Researcher: The target is an anti-anti-sigma regulatory factor from Magnetococcaceae, possibly just one domain of it. Its sequence is: MTFSDSGEIVVTQNDSETVIRVRGRFNVQQLFEVNNIRPSDQPNHSYIIDLTETEFLDSSGMGIILRLREQVSGTKENMVIRNARPGIRRLLETVQFDKLFTVL

The starting antibody Fv, with heavy (HC) and light (LC) chains each numbered sequentially, is: VH: QVQLQQSGAELVRPGTSVKISCKASGYTISDHKMGWVKQRPGHGLEWIGDIVAGIDLINYNEKFKGKATLTADTSSSTAYMQLSSLTSEDSAVYFCATVHKKRLYWGQGTTLTVSS VL: DIQMTQSSSSFSVSLGDRTTITCKASEDISKYVAWFQQKPGNAPRLLISGASTLQTGVPSRFSGSGSGKDYTLSITSLQTEDVATYYCQQDLTDSSTFGGGTKLEIK

Predicted structure:
């Protein structure tokens, strides 16, 4: 069970992009907020998962990222994961998220 | 208000199975992790596993793989733990627990007695 | 799995004294430690998360500290209601593990 530091999530959306920023732990505690993200009906809309302030990503966090991609009918071209710290970057590559997302 | 209500005490014979339920109210269980903890007298707390129904994710403590099976029924807002091939080592109090809006909630506990 | 060790199974202490309960992890857990209080017949109560973050409603005489593999829970000015068993837990990994517990008794 995960009780330490609940992490924070901020979602911002404009006509061209939705940016999801998670600070601290990216885990199951963000699932409710991610489930409430509405797919954009704008053409060429991008979804950006910004991990600049993400200190930890577990299996539930990775499951949430995959659920988001399904929820918005995402493609590798319009689903971006950026700014992962080295440990998180290696985890994403190990599970081959670079096949499903543009990892920057 | 979040509440977790567990099924009542069980007295069972060795070699059988039991299914303990944890009914949640006041939140949507598929949006949250439900954890299960074992407590035997003199042995403290042991994490058994957890389930996140909304992303089909189940994690088990290696010690409980093959012993415990976690499921959830989102339509009834109920999580389940089945314990198989029961022995006296499985006699304990079992708790379900969840975190909702940064607060920890526990079920009241279910006492399991495995007696020959 | 990461093992959490509480080397003392019980302490007897006097009212009003300060006491500490220690917990050692088998590997560096980067302050991802929770402390619980449990009284007989009740579910555990979360006291401290993140090694040192006191939970809402927990008296300020409780505090936590530590880093790396070594963590402590401190209770100043011990009260009668503090008689309980105290558990540490690592929550760095999906396999959240507990320490064996330390029973605190009044002398």
């Amino acid at each position: 069970m995960t009780f330490s530091d609940s992490g924070e999530i901020v979602v911002t959306q404009n006509d061209s992009e939705t940016v999801i920023r998670v600070r601290g732990r990216f885990n199951v505690q963000q699932l409710f907020e991610v489930n409430n993200i509405r797919p954009s009906d704008q053409p060429n809309h991008s979804y950006i998962i910004d991990l600049t302030e993400t200190e930890f990503l577990d299996s539930s966090g990775m499951g949430i990222i995959l659920r988001l991609r399904e929820q918005v009918s995402g493609t590798k071209e319009n689903m971006v994961i950026r700014n992962a710290r080295p440990g998180i970057r290696r985890l994403l590559e190990t599970v081959q998220f670079d096949k499903l997302f543009t990892v920057l | 208000q979040v509440q977790l209500q567990q099924s009542g005490a069980e007295l069972v014979r060795p070699g059988t199975s039991v299914k303990i339920s944890c009914k949640a109210s006041g939140y949507t269980i598929s949006d949250h992790k439900m954890g299960w903890v074992k407590q035997r007298p003199g042995h403290g707390l042991e994490w058994i596993g957890d389930i996140v129904a909304g992303i089909d994710l189940i994690n088990y403590n290696e010690k409980f793989k093959g012993k415990a099976t976690l499921t959830a029924d989102t339509s009834s807002s109920t999580a389940y733990m089945q314990l198989s091939s029961l022995t006296s080592e499985d006699s304990a109090v079992y708790f379900c627990a969840t975190v909702h809006k940064k607060r920890l909630y526990w079920g009241q506990g279910t006492t399991l007695t495995v007696s020959s | 799995d990461i093992q959490m060790t509480q080397s003392s199974s019980s302490f007897s202490v006097s009212l009003g004294d300060r006491t500490t309960i220690t917990c050692k992890a088998s590997e560096d857990i980067s302050k991802y430690v929770a402390w619980f209080q449990q009284k007989p017949g009740n579910a555990p109560r979360l006291l401290i998360s993140g090694a040192s973050t006191l939970q809402t409603g927990v008296p300020s005489r409780f505090s936590g500290s530590g880093s790396g593999k070594d963590y402590t829970l401190s209770i100043t000015s011990l009260q009668t209601e503090d008689v309980a068993t105290y558990y540490c837990q690592q929550d760095l990994t999906d396999s959240s593990t507990f320490g064996g517990g330390t029973k605190l008794e009044i002398k």

Where is the site?

Modeller: It spans the target's N-terminal stretch, the Arg25 loop, and helical surfaces around Val28 to Asn35 and Ser59 to Arg67. Every structure and binding verdict here is computed, not measured.

Researcher: HC Val52 rests against target Val28. Does the V52L variant lose affinity?

Modeller: Yes, predicted affinity falls, and no reliable pose emerges. The longer leucine may crowd this hydrophobic contact.

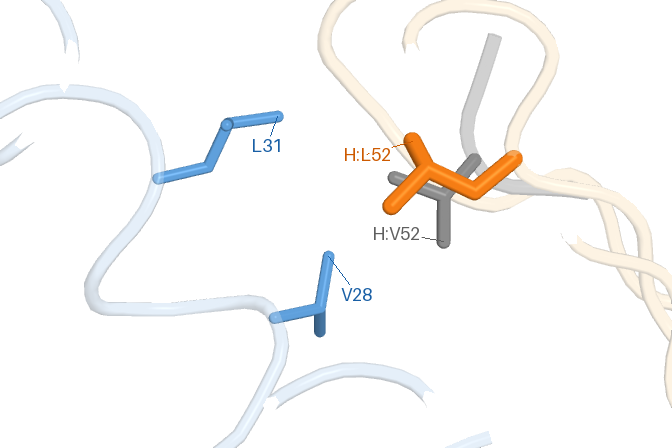
HC V52L near target Val28 and Leu31, with the old side chain gray, the new orange and the target blue. Only one of the repeated predictions is pictured each time, with dashes for its possible hydrogen bonds; the text goes by what most predictions agree on, which may be fewer bonds.

Researcher: HC Asp31 touches target Phe32 and hydrogen-bonds to Asn35, HC Leu57 meets Ser59 and Ser60, and LC Tyr32 meets Arg25. Is binding better or worse after HC D31R+L57H with LC Y32L?

Modeller: Worse, the prediction says. The pose is uncertain, and no single mutation can be blamed.

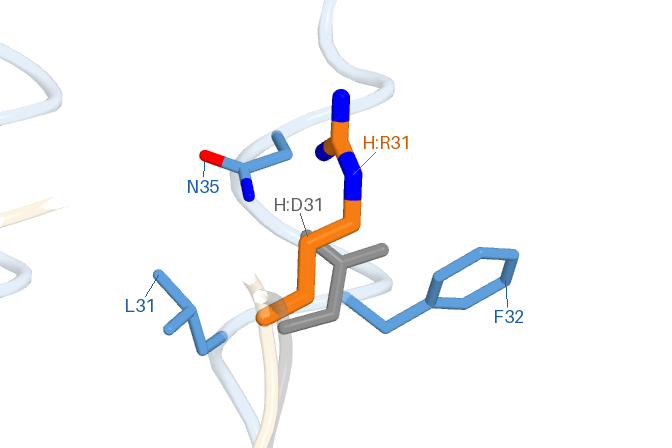
HC D31R, overlaid on the earlier pose, near target Leu31, Phe32 and Asn35.

Researcher: HC Leu104 contacts target Phe3. Is HC D31R+L104P, again replacing the Asn35 partner, a stronger or weaker candidate?

Modeller: Weaker, it seems, with no dependable modelled pose. Arginine reverses the charge and proline could distort CDR-H3; either might be responsible.

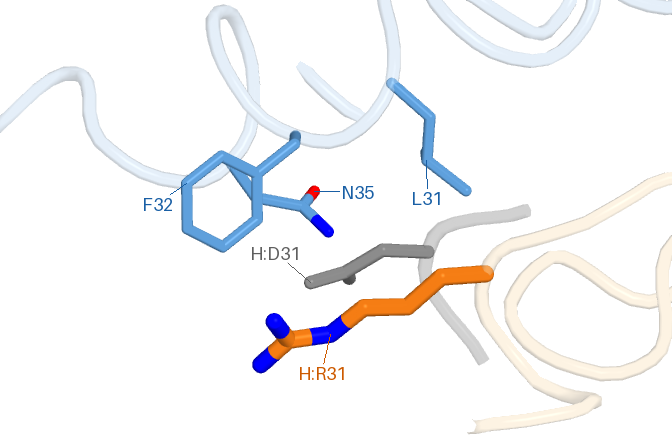
HC D31R near target Leu31, Phe32 and Asn35.

Researcher: HC Gly54's backbone hydrogen-bonds to target Arg67. LC Asp91 touches Thr2 and bonds to Phe3, Ser4 and Arg25. Does HC G54V with LC D91Q lose affinity?

Modeller: Yes, as predicted, and the pose is unresolved. Valine may strain the loop, or glutamine may disrupt the hydrogen bonding.

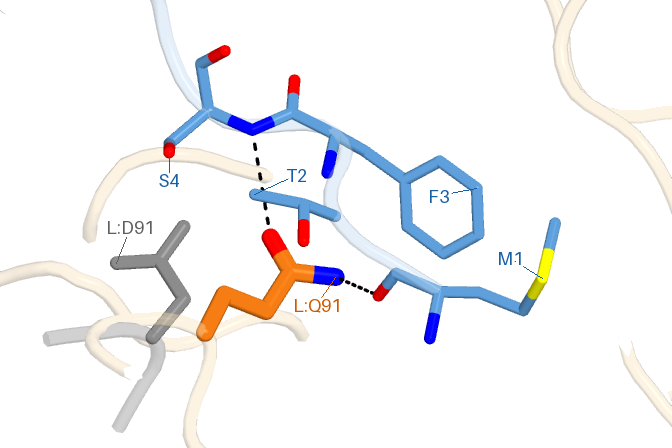
LC D91Q near target Met1, Thr2, Phe3 and Ser4.

Researcher: HC His100 has no steady target contact. Is binding better or worse after H100D?

Modeller: Better, computationally, so it becomes the running best. Aspartate makes no steady contact either. Target Met1 trades HC Ala97 and Trp106 for LC Phe98, but the contacts don't explain the gain.

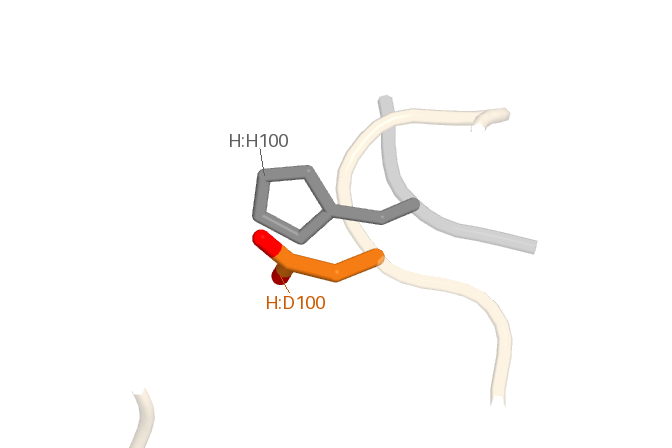
HC H100D, with no target residue close enough to draw.

Researcher: HC Val99 lies against target Phe3. Is V99N stronger or weaker?

Modeller: Predicted to be far stronger, and it is carried forward. Asparagine keeps the Phe3 contact and hydrogen-bonds to Thr2's backbone, while HC Lys101 gains Gln29 and Gln30, and HC Ser30 gains Asn35. The amide probably satisfies exposed backbone in a way valine cannot.

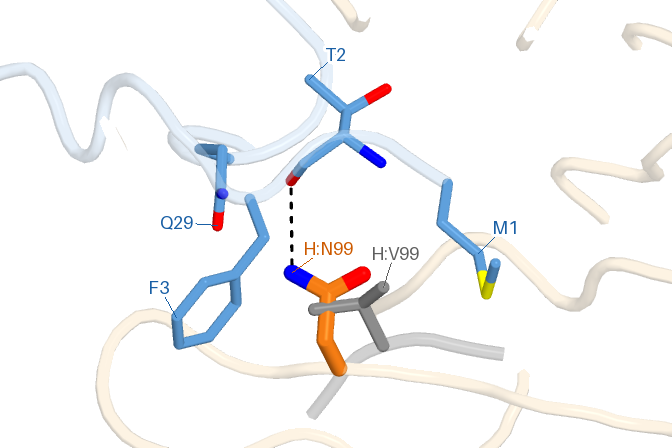
HC V99N near target Met1, Thr2, Phe3 and Gln29.

Researcher: LC Tyr32 now touches target Arg25 and hydrogen-bonds to Asp5. Does Y32F lose affinity?

Modeller: No, predicted affinity is preserved, and the running best stands. Phenylalanine meets Ser4 and Arg25, so the hydroxyl appears dispensable.

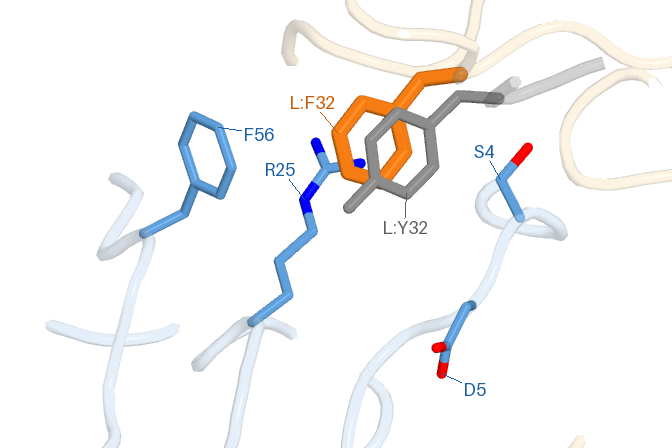
LC Y32F near target Ser4, Asp5, Arg25 and Phe56.

Researcher: HC Gly54 bonds to target Arg67, HC Leu57 touches Ser60, and HC Lys102 has no steady partner. Better or worse after G54F+L57Y+K102R?

Modeller: Far worse in the prediction, with no trustworthy pose. The added rings may crowd CDR-H2 against the helices, though nothing isolates them.

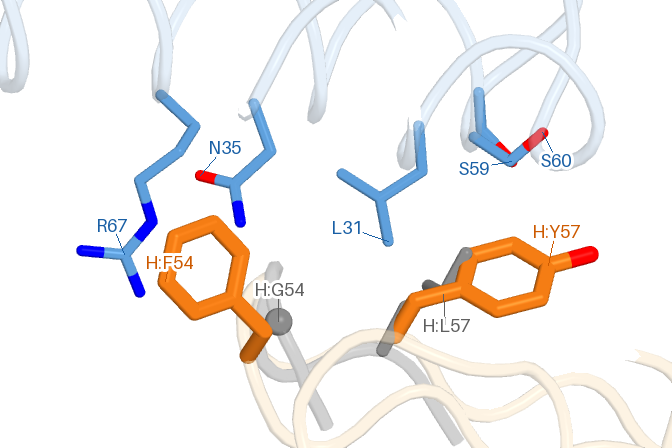
HC G54F+L57Y near target Leu31, Asn35, Ser59, Ser60 and Arg67.

Researcher: LC Thr53 has no lasting target contact. Is T53K stronger or weaker?

Modeller: Neither; its predicted binding is equivalent, and it isn't kept. Lysine finds no steady partner either.

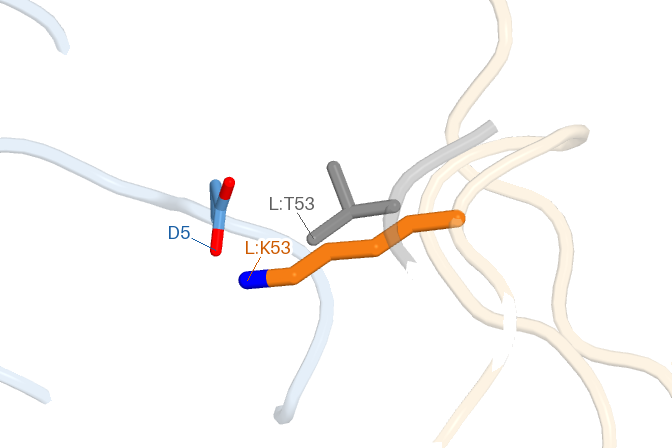
LC T53K near target Asp5.

Researcher: HC Asp31 still contacts target Phe32 and Asn35. Does D31T lose affinity?

Modeller: Yes, the predicted loss is large. Threonine touches Leu31 and Phe32 but drops the Asn35 hydrogen bond. The HC Ser30 and Lys101 bonds to Asn35 and Gln30 also go, and a new salt bridge from LC Asp91 to Arg25 doesn't compensate. The carboxylate probably anchors this edge of the interface.

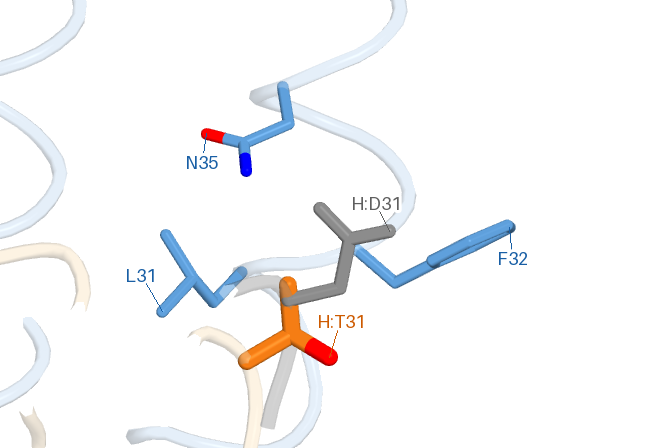
HC D31T near target Leu31, Phe32 and Asn35.

Researcher: HC Ser30 has a backbone hydrogen bond to target Asn35, and LC Tyr32 contacts Asp5 and Arg25. Better or worse after HC S30A with LC Y32F?

Modeller: Worse, apparently, in the model. Phenylalanine keeps both neighbours, but alanine only grazes Leu31 and Asn35, and HC Gly54 loses its Arg67 bond. Since Y32F alone is neutral, S30A is the likelier cause, perhaps by shifting the loop.

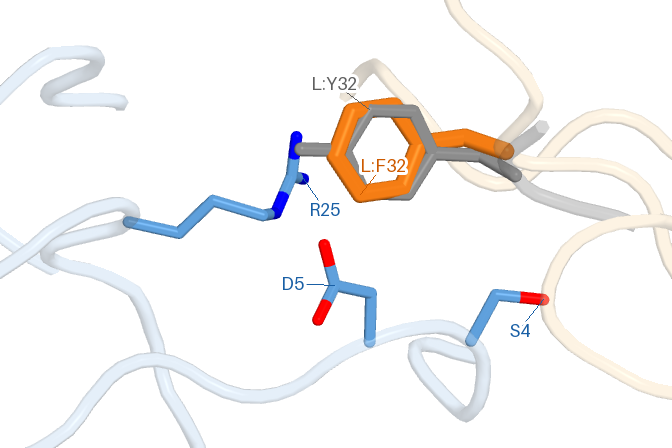
LC Y32F near target Ser4, Asp5 and Arg25.

Researcher: LC Tyr32 has those same contacts, LC Ala34 brushes target Ser4, and LC Ser49 touches Phe3. Is Y32F+A34M+S49G stronger or weaker?

Modeller: Stronger, by prediction, making it the running best. LC Phe32 covers Ser4, Asp5 and Arg25, Met34 reaches Phe3, and Gly49 makes only glancing contact. Methionine plausibly fills space around the target's ring, though it isn't tested alone.

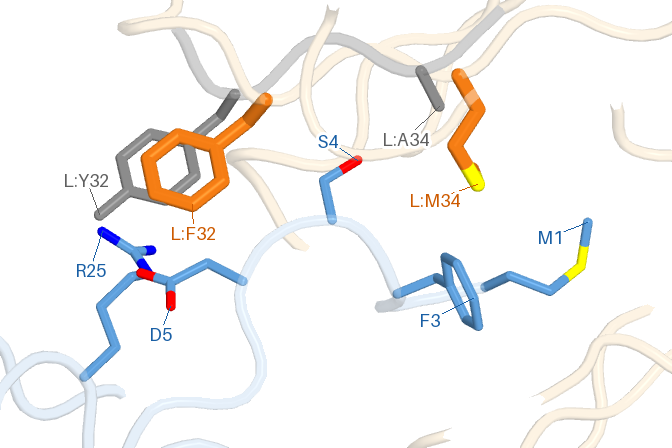
LC Y32F and A34M near target Met1, Phe3, Ser4, Asp5 and Arg25.

Researcher: HC Lys33 hydrogen-bonds to target Thr2 and touches Val28, while HC Asp50 has no steady contact. Does K33A+D50N lose affinity?

Modeller: No, it gains predicted affinity, and both mutations stay. Alanine retains Val28, asparagine skims Met1, and LC Asp91 gains Thr2. Removing both charges may make this patch easier to bury, but their contributions can't be separated.

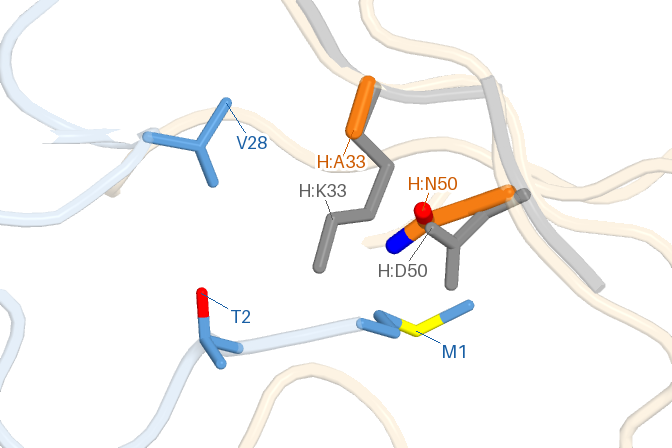
HC K33A+D50N near target Met1, Thr2 and Val28.

Researcher: LC Gly49 just brushes target Ser4. Better or worse after the reversion G49S?

Modeller: Neither, predicted binding is similar, so glycine stays. Serine contacts Phe3 and Ser4, while LC Gln55 loses Phe3. Glycine therefore seems inessential, which points toward LC Met34 for the earlier gain.

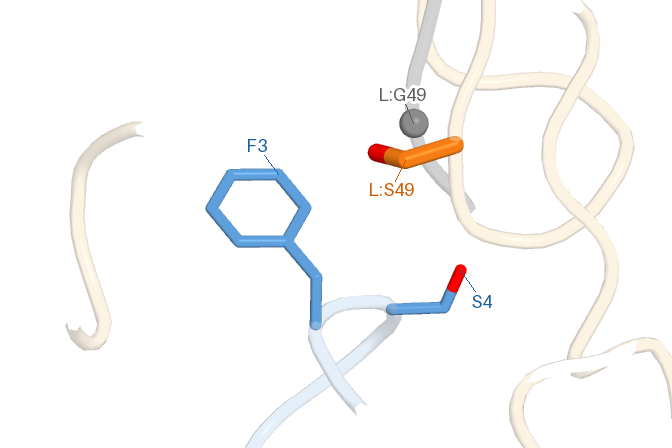
LC G49S near target Phe3 and Ser4.

Researcher: HC Ile55 lies against target Ser60, Gly63, Ile64 and Arg67, and LC Gly49 grazes Ser4. Is HC I55Y with LC G49F stronger or weaker?

Modeller: Predicted to be far weaker. Phenylalanine reaches Phe3, while tyrosine shifts to Leu31 and bonds to Asn35 and Arg67. HC Ser30 and Asp31 lose their Asn35 bonds, and HC Val52 leaves Val28. Tyrosine may displace those partners, but either ring could be responsible.

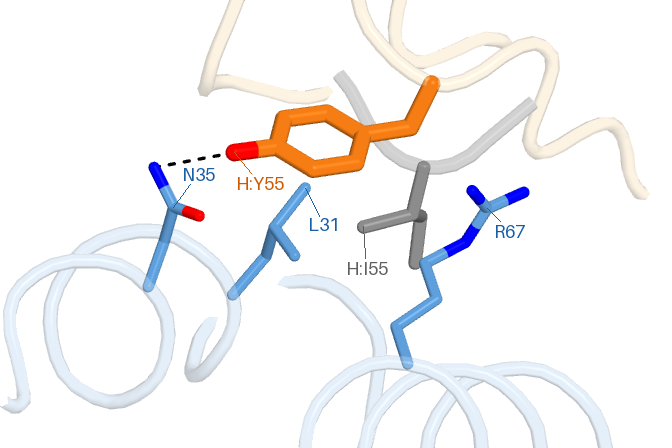
HC I55Y near target Leu31, Asn35 and Arg67, with the old binder overlaid on the new pose.

Researcher: Which design is best overall?

Modeller: The one with HC K33A+D50N+V99N+H100D and LC Y32F+A34M+S49G. It has a confident modelled interface and far better predicted binding than the start. Its sequence is: VH: QVQLQQSGAELVRPGTSVKISCKASGYTISDHAMGWVKQRPGHGLEWIGNIVAGIDLINYNEKFKGKATLTADTSSSTAYMQLSSLTSEDSAVYFCATNDKKRLYWGQGTTLTVSS VL: DIQMTQSSSSFSVSLGDRTTITCKASEDISKFVMWFQQKPGNAPRLLIGGASTLQTGVPSRFSGSGSGKDYTLSITSLQTEDVATYYCQQDLTDSSTFGGGTKLEIK

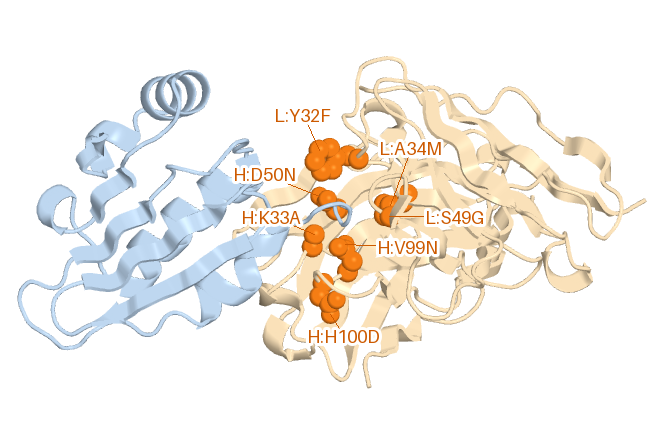
The final complex, with the target pale blue, the binder pale orange and changed side chains as orange spheres.

Researcher: What does this target want from a binder?

Modeller: The predictions favor enclosing target Phe3 with hydrophobic side chains, such as LC Met34, LC Leu46 and HC Leu104, while polar HC Asn99 and LC Asp91 hydrogen-bond to the N-terminal backbone. LC position 32 takes either tyrosine or phenylalanine beside Arg25.

On the helices, they favor HC Ser30 and Asp31 at Asn35, HC Lys101 at Gln29 and Gln30, compact HC Ala33 and Val52 at Val28, and aliphatic HC Ile55 near Gly63. Aspartate is preferred at HC position 100, for unclear reasons. They argue against replacing HC Asp31 or lengthening HC Val52 and, less certainly because those mutations come in combinations, against bulky additions at HC positions 54, 55 and 57 or LC position 49.